Our target is the RNA chaperone Hfq from Acidobacteriota.

Target sequence: MINKPPINVQDGFFYQLRKDNTLVDVVLLSERKRLGRIKRFDKYALVLDVDGREEMIYKHAIASVSPTPVARPAAPAAPVPNPAPAP

Starting nanobody, numbered sequentially along the chain: QVQLQESGGGLVQAGGSLRLSCAAAGRTSRLAQVGWFRQAPGKEREFVGTMLLFSGSTYYADSVKGRFIISRDNAKNTVYLQMNSLKPEDTAVYYCAADDFVGVSDDDFDYWGQGTQVTVSS

A model of the two together, with the target as the first chain:
Amino acid sequence: MINKPPINVQDGFFYQLRKDNTLVDVVLLSERKRLGRIKRFDKYALVLDVDGREEMIYKHAIASVSPTPVARPAAPAAPVPNPAPAP
Amino acid sequence: QVQLQESGGGLVQAGGSLRLSCAAAGRTSRLAQVGWFRQAPGKEREFVGTMLLFSGSTYYADSVKGRFIISRDNAKNTVYLQMNSLKPEDTAVYYCAADDFVGVSDDDFDYWGQGTQVTVSS
């Protein structure tokens, strides 16, 4: 059995988030926030899908990435169209 | 501008082992990922496992975890799939695939080999 490679927390974290298509909060060093799903990444950057639009974010500009808690549905999905925003 | 060639397929008895090779040629310095997929007759192509080239981290489908091991030889631009404890349901054409980015599904990969047949007899 070959030696286990060193744990790469960043790689494993991003890969699992992409695999599970998890909604994440990305906080930039500027303190701006992006809410989206990771679509792909390489050594230097990740691509985030924000409401159907892809945004590339360089990893060096990221302060944190965390899963967003998803509220449990209150009822089965009846036909619930996306209503026009009220506010 | 990347060419991939698999080798090492063949016929093996259940419980046996094979090692597949995926040799990469061309503009390989930008590749971020090399993965393995397989397709049995009459079935959709399925993910087997992958390696992120910039870290060496590997990830596997549940059906092969603990039996298959991906490794590489950087000097030869080659990624290997060591397949152990083979079962008849592992019978398939095996493909290596690569991309400049890390993804998870087969449409995330731009470069593909031609495939190599693995047959596991009972």

Every structure here is computed, and every binding verdict is drawn from those predicted interfaces rather than from measurement.

We begin with F54G+V102A. In the binder's CDR2, F54 lies against the target's D11, F41, D42 and K43. In CDR3, V102 touches the target's Y15 and F41, and pairs with F41 backbone to backbone. Looking at F54G+V102A, the predicted binding verdict is unfavorable, so the starting design remains our baseline. The model cannot place this variant reliably, perhaps because both mutations strip hydrophobic surface from around F41.

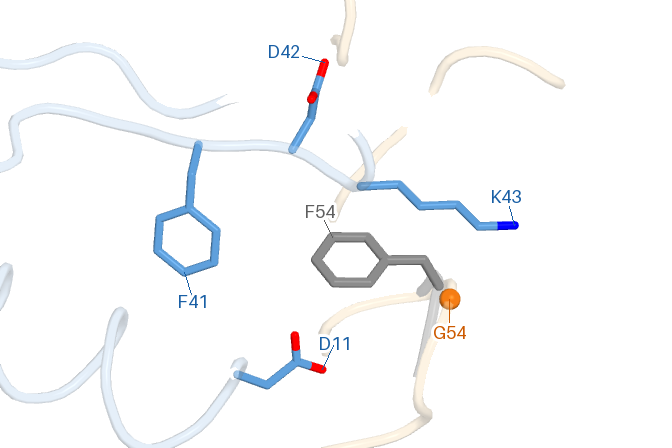
F54G laid onto the earlier pose near D11, F41, D42 and K43, with the old side chain gray, the new one orange and target residues blue. Here and below, any dashes link polar atoms that lie close in one sampled model; only those that persist from model to model count as bonds in the text.

Next comes S57T+Y59F, both in CDR2. S57 only grazes the target's N8 and D11, while Y59 rests on its G12 and Y15 and hydrogen-bonds to the G12 backbone. The S57T+Y59F form is predicted to grip the target more tightly, and becomes the baseline. T57 now sits against D11 and hydrogen-bonds to it. F59 gives up its hydrogen bond but keeps the ring contacts, so the hydroxyl seems dispensable. We cannot divide the credit between the two.

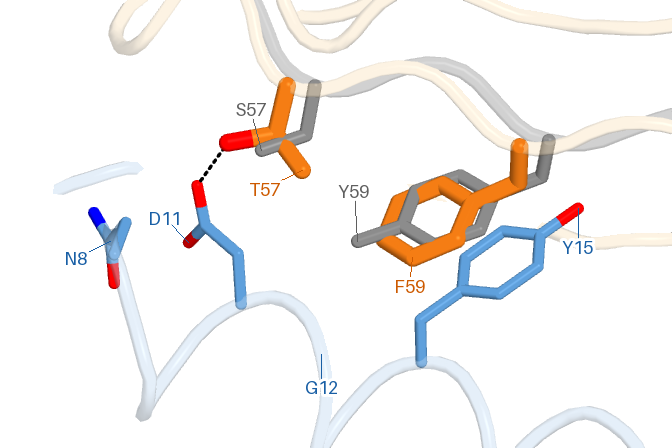
S57T+Y59F beside the target's N8, D11, G12 and Y15.

Now take F59K+F101M. F59 covers the target's G12 and Y15, and F101, in CDR3, meets its R40 and D42. If the binder takes on F59K+F101M, its engagement will likely be severely impaired. No dependable binding mode emerges. Lysine may be a poor substitute for a ring against that helix, but either mutation could be responsible.

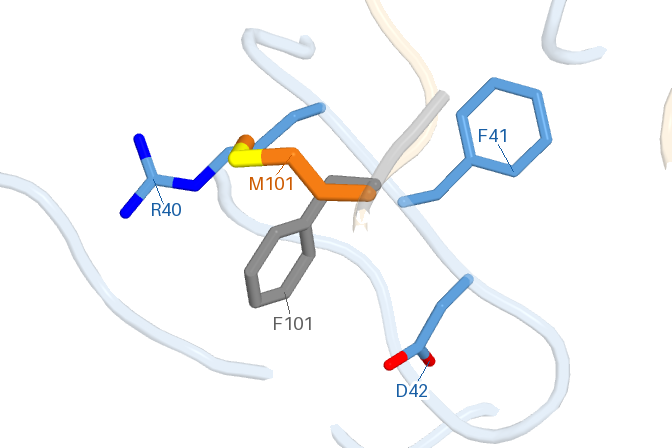
F101M laid onto the earlier pose near the target's R40, F41 and D42.

The next step, L52H+F59L, changes that same ring along with CDR2's L52, which touches the target's D11 and F41. Here the computed verdict is strongly unfavorable. The binder's position becomes uncertain, plausibly because one hydrophobic contact turns polar while another loses its flat face.

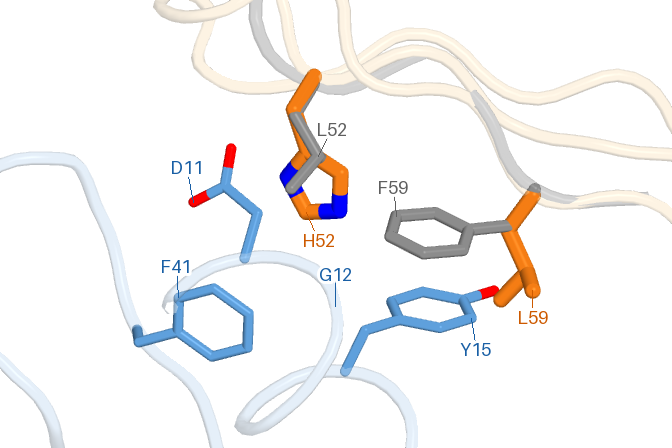
L52H+F59L laid onto the earlier pose near the target's D11, G12, Y15 and F41.

In CDR3, F101R+G103P replaces the ring beside the target's R40 and D42, and a glycine that brushes its Y15. This form is expected to grip far less tightly. Again there is no trustworthy placement. Arginine might be repelled by R40, or proline might distort the loop.

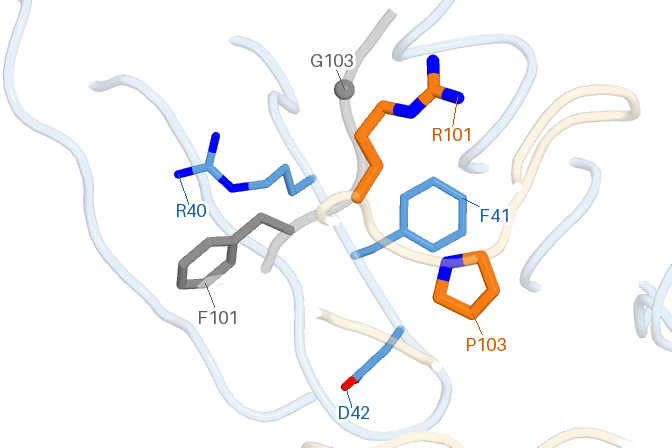
F101R+G103P near the target's R40, F41 and D42.

We then try F59L alone, changing only the ring over the target's G12 and Y15. With this mutation, engagement will likely be badly impaired. The model settles on no convincing complex, so hydrophobicity alone appears insufficient here. F59L could also account for the earlier L52H+F59L result, leaving the histidine unjudged.

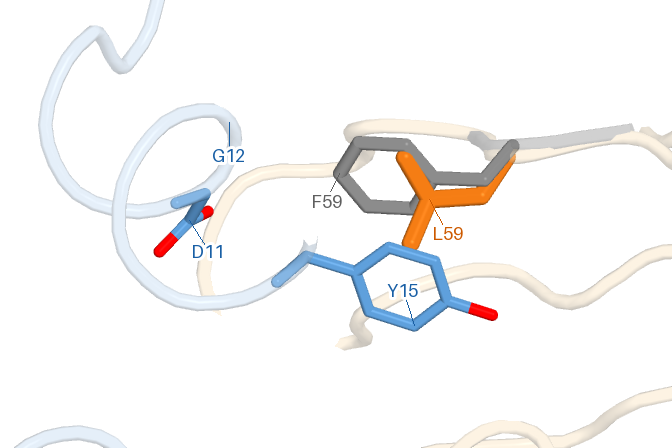
F59L laid onto the earlier pose near the target's D11, G12 and Y15.

Consider F54W+F59D. In the baseline, F54 contacts the target's F41, D42 and K43, and F59 still covers G12 and Y15. The predicted verdict is heavily unfavorable, with no reliable pose to inspect. Aspartate removes the ring and puts negative charge near the target's D11, which could be enough whatever tryptophan does.

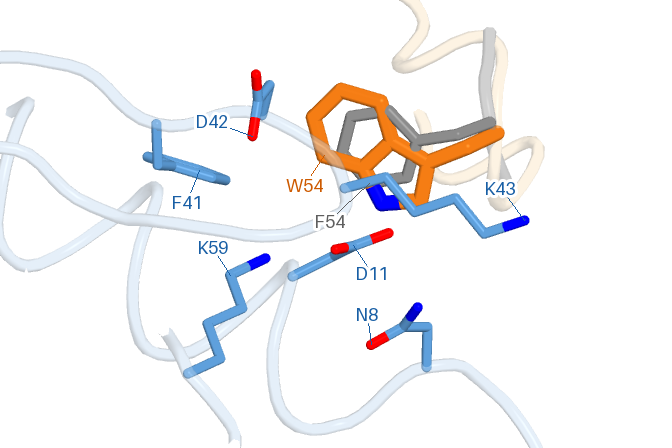
F54W laid onto the earlier pose near the target's N8, D11, F41, D42, K43 and K59.

With D99S we turn to a CDR3 residue that has no consistent contact with the target. The D99S form is modelled to grip more tightly, and we carry it forward as the baseline. Serine makes no steady contact either, so the contacts do not explain the gain. An effect on loop shape or charge is possible.

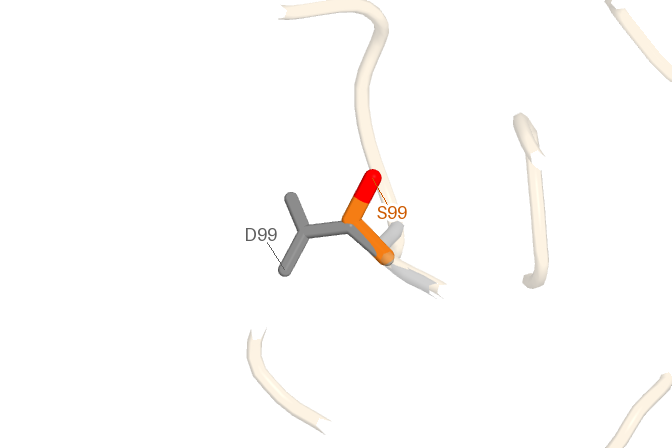
D99S, with the old binder laid onto the new pose and no target residue close enough to draw.

Over in CDR1, A32K replaces an alanine that just reaches the target's D42. If the binder takes on A32K, its engagement will likely be impaired. Lysine does lie against D42, but no salt bridge appears. The added contact may not repay the cost of confining a long, charged side chain.

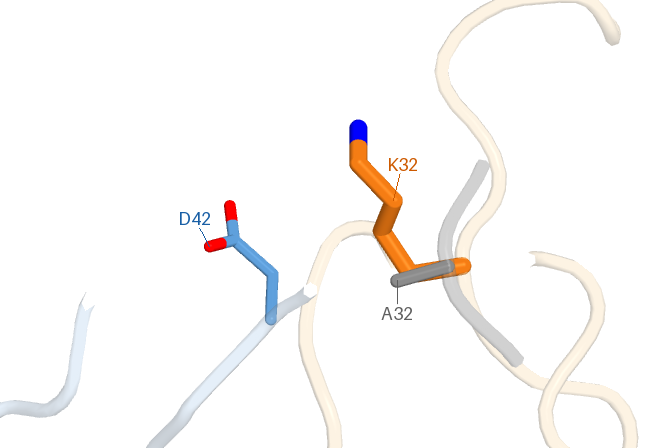
A32K beside the target's D42.

F59I brings us back to the ring on the target's G12 and Y15. Looking at F59I, the computed verdict is unfavorable. Isoleucine keeps Y15 but loses G12. The binder's S55 gains contact with the target's N8, while the T57 hydrogen bond to D11 disappears, as does the salt bridge from the binder's D108 to the target's R18. A branched side chain seems to seat the whole binder less well than a flat ring.

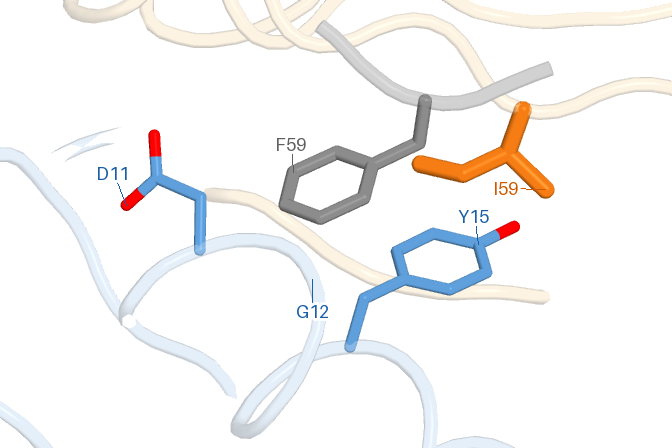
F59I beside the target's D11, G12 and Y15.

Next is S55E, at a CDR2 serine that hydrogen-bonds to the target's D11. This form is predicted to grip much less tightly. Glutamate touches and hydrogen-bonds to the target's N8 instead. The binder's L52 picks up Y15, but L52 and F54 both lose F41, and F54 also loses D42. Probably the longer, negative side chain avoids D11 and dislodges the loop.

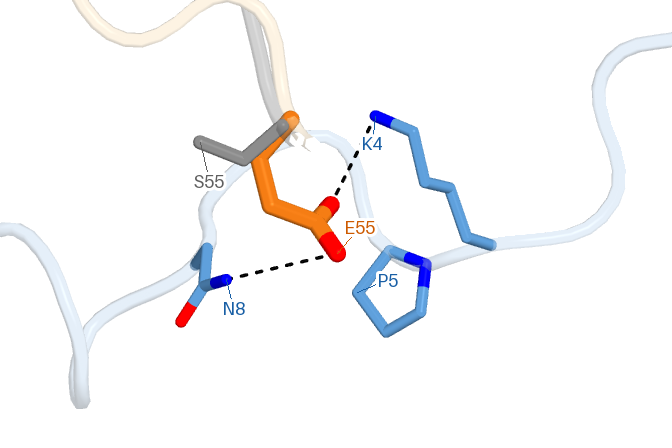
S55E near the target's K4, P5 and N8, with the old binder laid onto the new pose.

T57Q alters another partner of the target's D11, the threonine that both touches it and hydrogen-bonds to it. With T57Q, engagement will likely be greatly impaired. Glutamine bonds to the backbone of the target's N8 instead, the pose shifts, and the binder's S55 also meets N8. This spot seems to suit a short hydroxyl side chain.

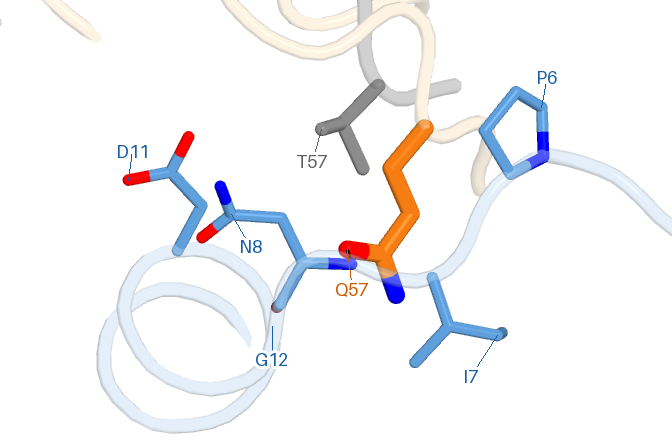
T57Q beside the target's P6, I7, N8, D11 and G12.

F59Y+V104A restores the original tyrosine over the target's G12 and Y15, and trims a CDR3 valine touching its Y15, R18 and K19. The predicted verdict is strongly unfavorable. Y59 holds only Y15, A104 loses Y15, and T57 loses its bond to D11, though S55 gains contact with N8. Thinner coverage of the target's helix may be the cause, but neither mutation is isolated.

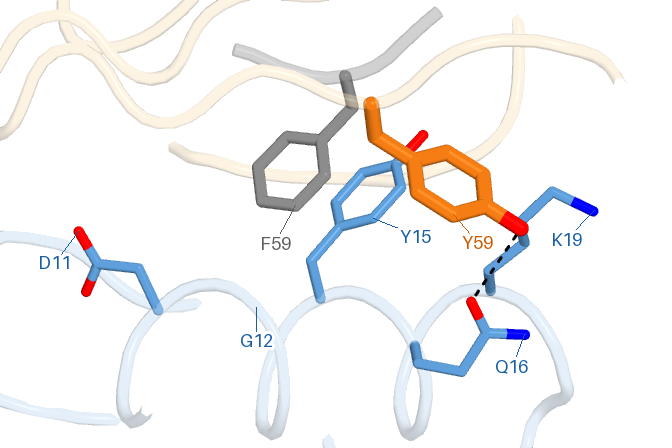
F59Y beside the target's D11, G12, Y15, Q16 and K19.

Now we try T57S+F101M. T57 is bonded to the target's D11, and F101 at this point touches only its R40. The T57S+F101M form is predicted to grip far more tightly, and becomes the baseline. S57 keeps both the contact and the bond with D11, which F59 now touches too. M101 makes a backbone hydrogen bond to R40 and nestles among the target's R40, F41, D42, V47 and M56.

Flexible methionine may reach a hydrophobic patch that the rigid ring could not, although the two mutations are not tested apart. Its earlier showing alongside F59K may therefore reflect the lysine.

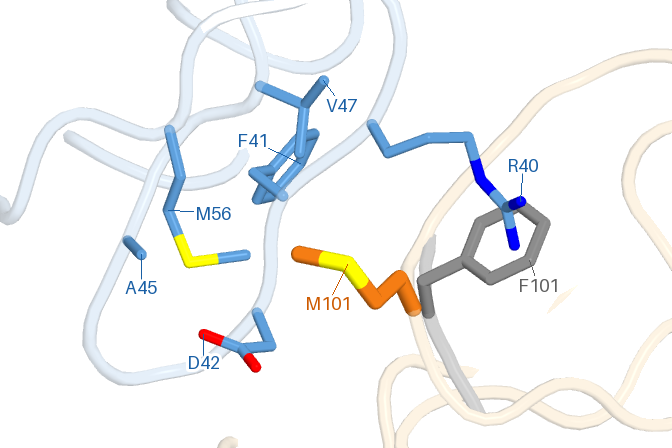
F101M among the target's R40, F41, D42, A45, V47 and M56.

S55R+V104N changes the serine bonded to the target's D11 and the valine against its Y15, R18 and K19. If the binder takes on this pair, engagement will likely be severely impaired. The model finds no credible arrangement. Arginine may be too bulky despite complementing D11 in charge, and asparagine gives up a nonpolar contact.

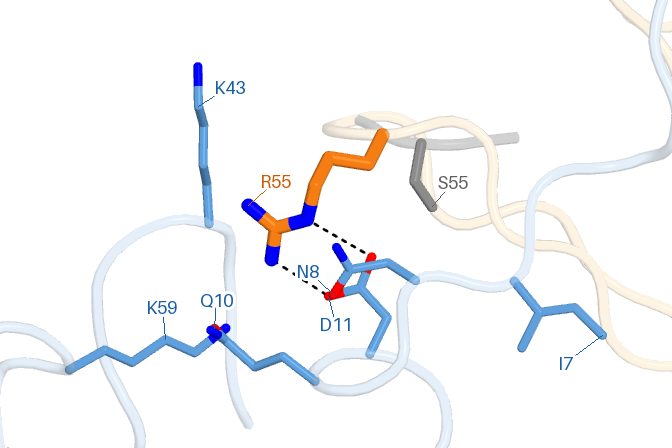
S55R near the target's I7, N8, Q10, D11, K43 and K59.

In S99A+G103A, both CDR3 residues sit at the fringe: S99 skims the target's R40, and G103 its Y15, K39 and R40. The computed verdict is strongly unfavorable. The alanines make the same faint contacts, which leaves the drop unexplained. The loop may need glycine's backbone freedom or serine's hydroxyl.

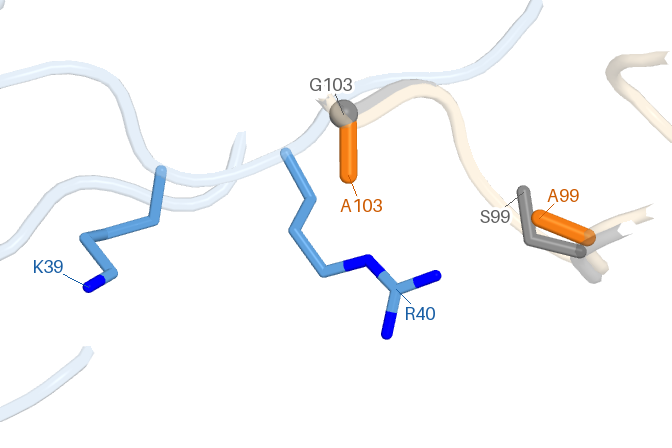
S99A+G103A near the target's K39 and R40.

Then comes V104F+D108E, also in CDR3. V104 touches the target's Y15, R18 and K19. D108 forms a salt bridge with R18, lies against R40 and shares a backbone hydrogen bond with it. This form is expected to grip far less tightly. F104 loses R18, and E108 keeps the salt bridge but loses both R40 interactions. The larger side chains may simply not fit this stretch.

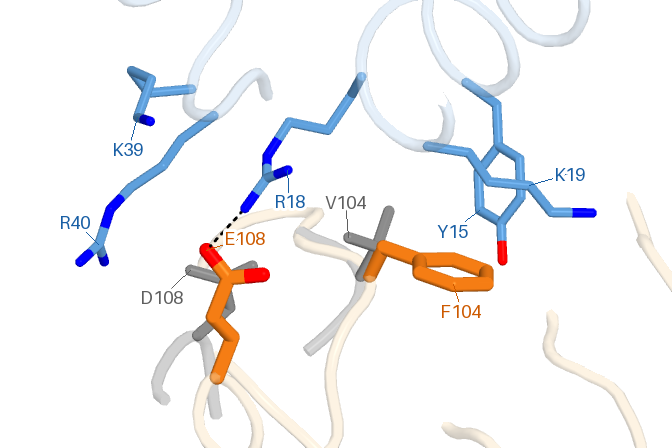
V104F+D108E beside the target's Y15, R18, K19, K39 and R40.

The best design overall is thus the baseline reached with T57S+F101M. It differs from the start by Y59F+D99S+F101M, with position 57 back at serine. Its interface is confidently modelled, and its predicted binding is far better than the start's.

Final sequence: QVQLQESGGGLVQAGGSLRLSCAAAGRTSRLAQVGWFRQAPGKEREFVGTMLLFSGSTFYADSVKGRFIISRDNAKNTVYLQMNSLKPEDTAVYYCAASDMVGVSDDDFDYWGQGTQVTVSS

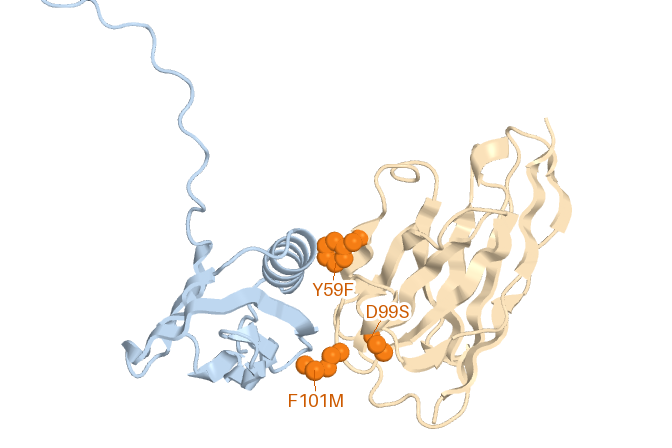
The final complex, with the target pale blue, the binder pale orange and side chains that differ from the start as orange spheres.

So what does this target want? Along its helix, the predictions favor a flat aromatic ring at binder position 59 over G12 and Y15, and short hydroxyl side chains at 55 and 57 for D11. The binder's T50 and V104 help cover Y15, while D108 pairs with the target's R18.

Around the target's F41, the favored design keeps hydrophobic L52, F54 and V102, including the backbone pairing of V102. It places methionine at 101, reaching the target's V47 and M56, and keeps serine at 99 and glycine at 103.

The predictions argue against leucine or isoleucine at 59, glutamate at 55, glutamine at 57 and lysine at 32. They also caution against charge at 59 and against resizing 104, though that evidence comes only from paired mutations.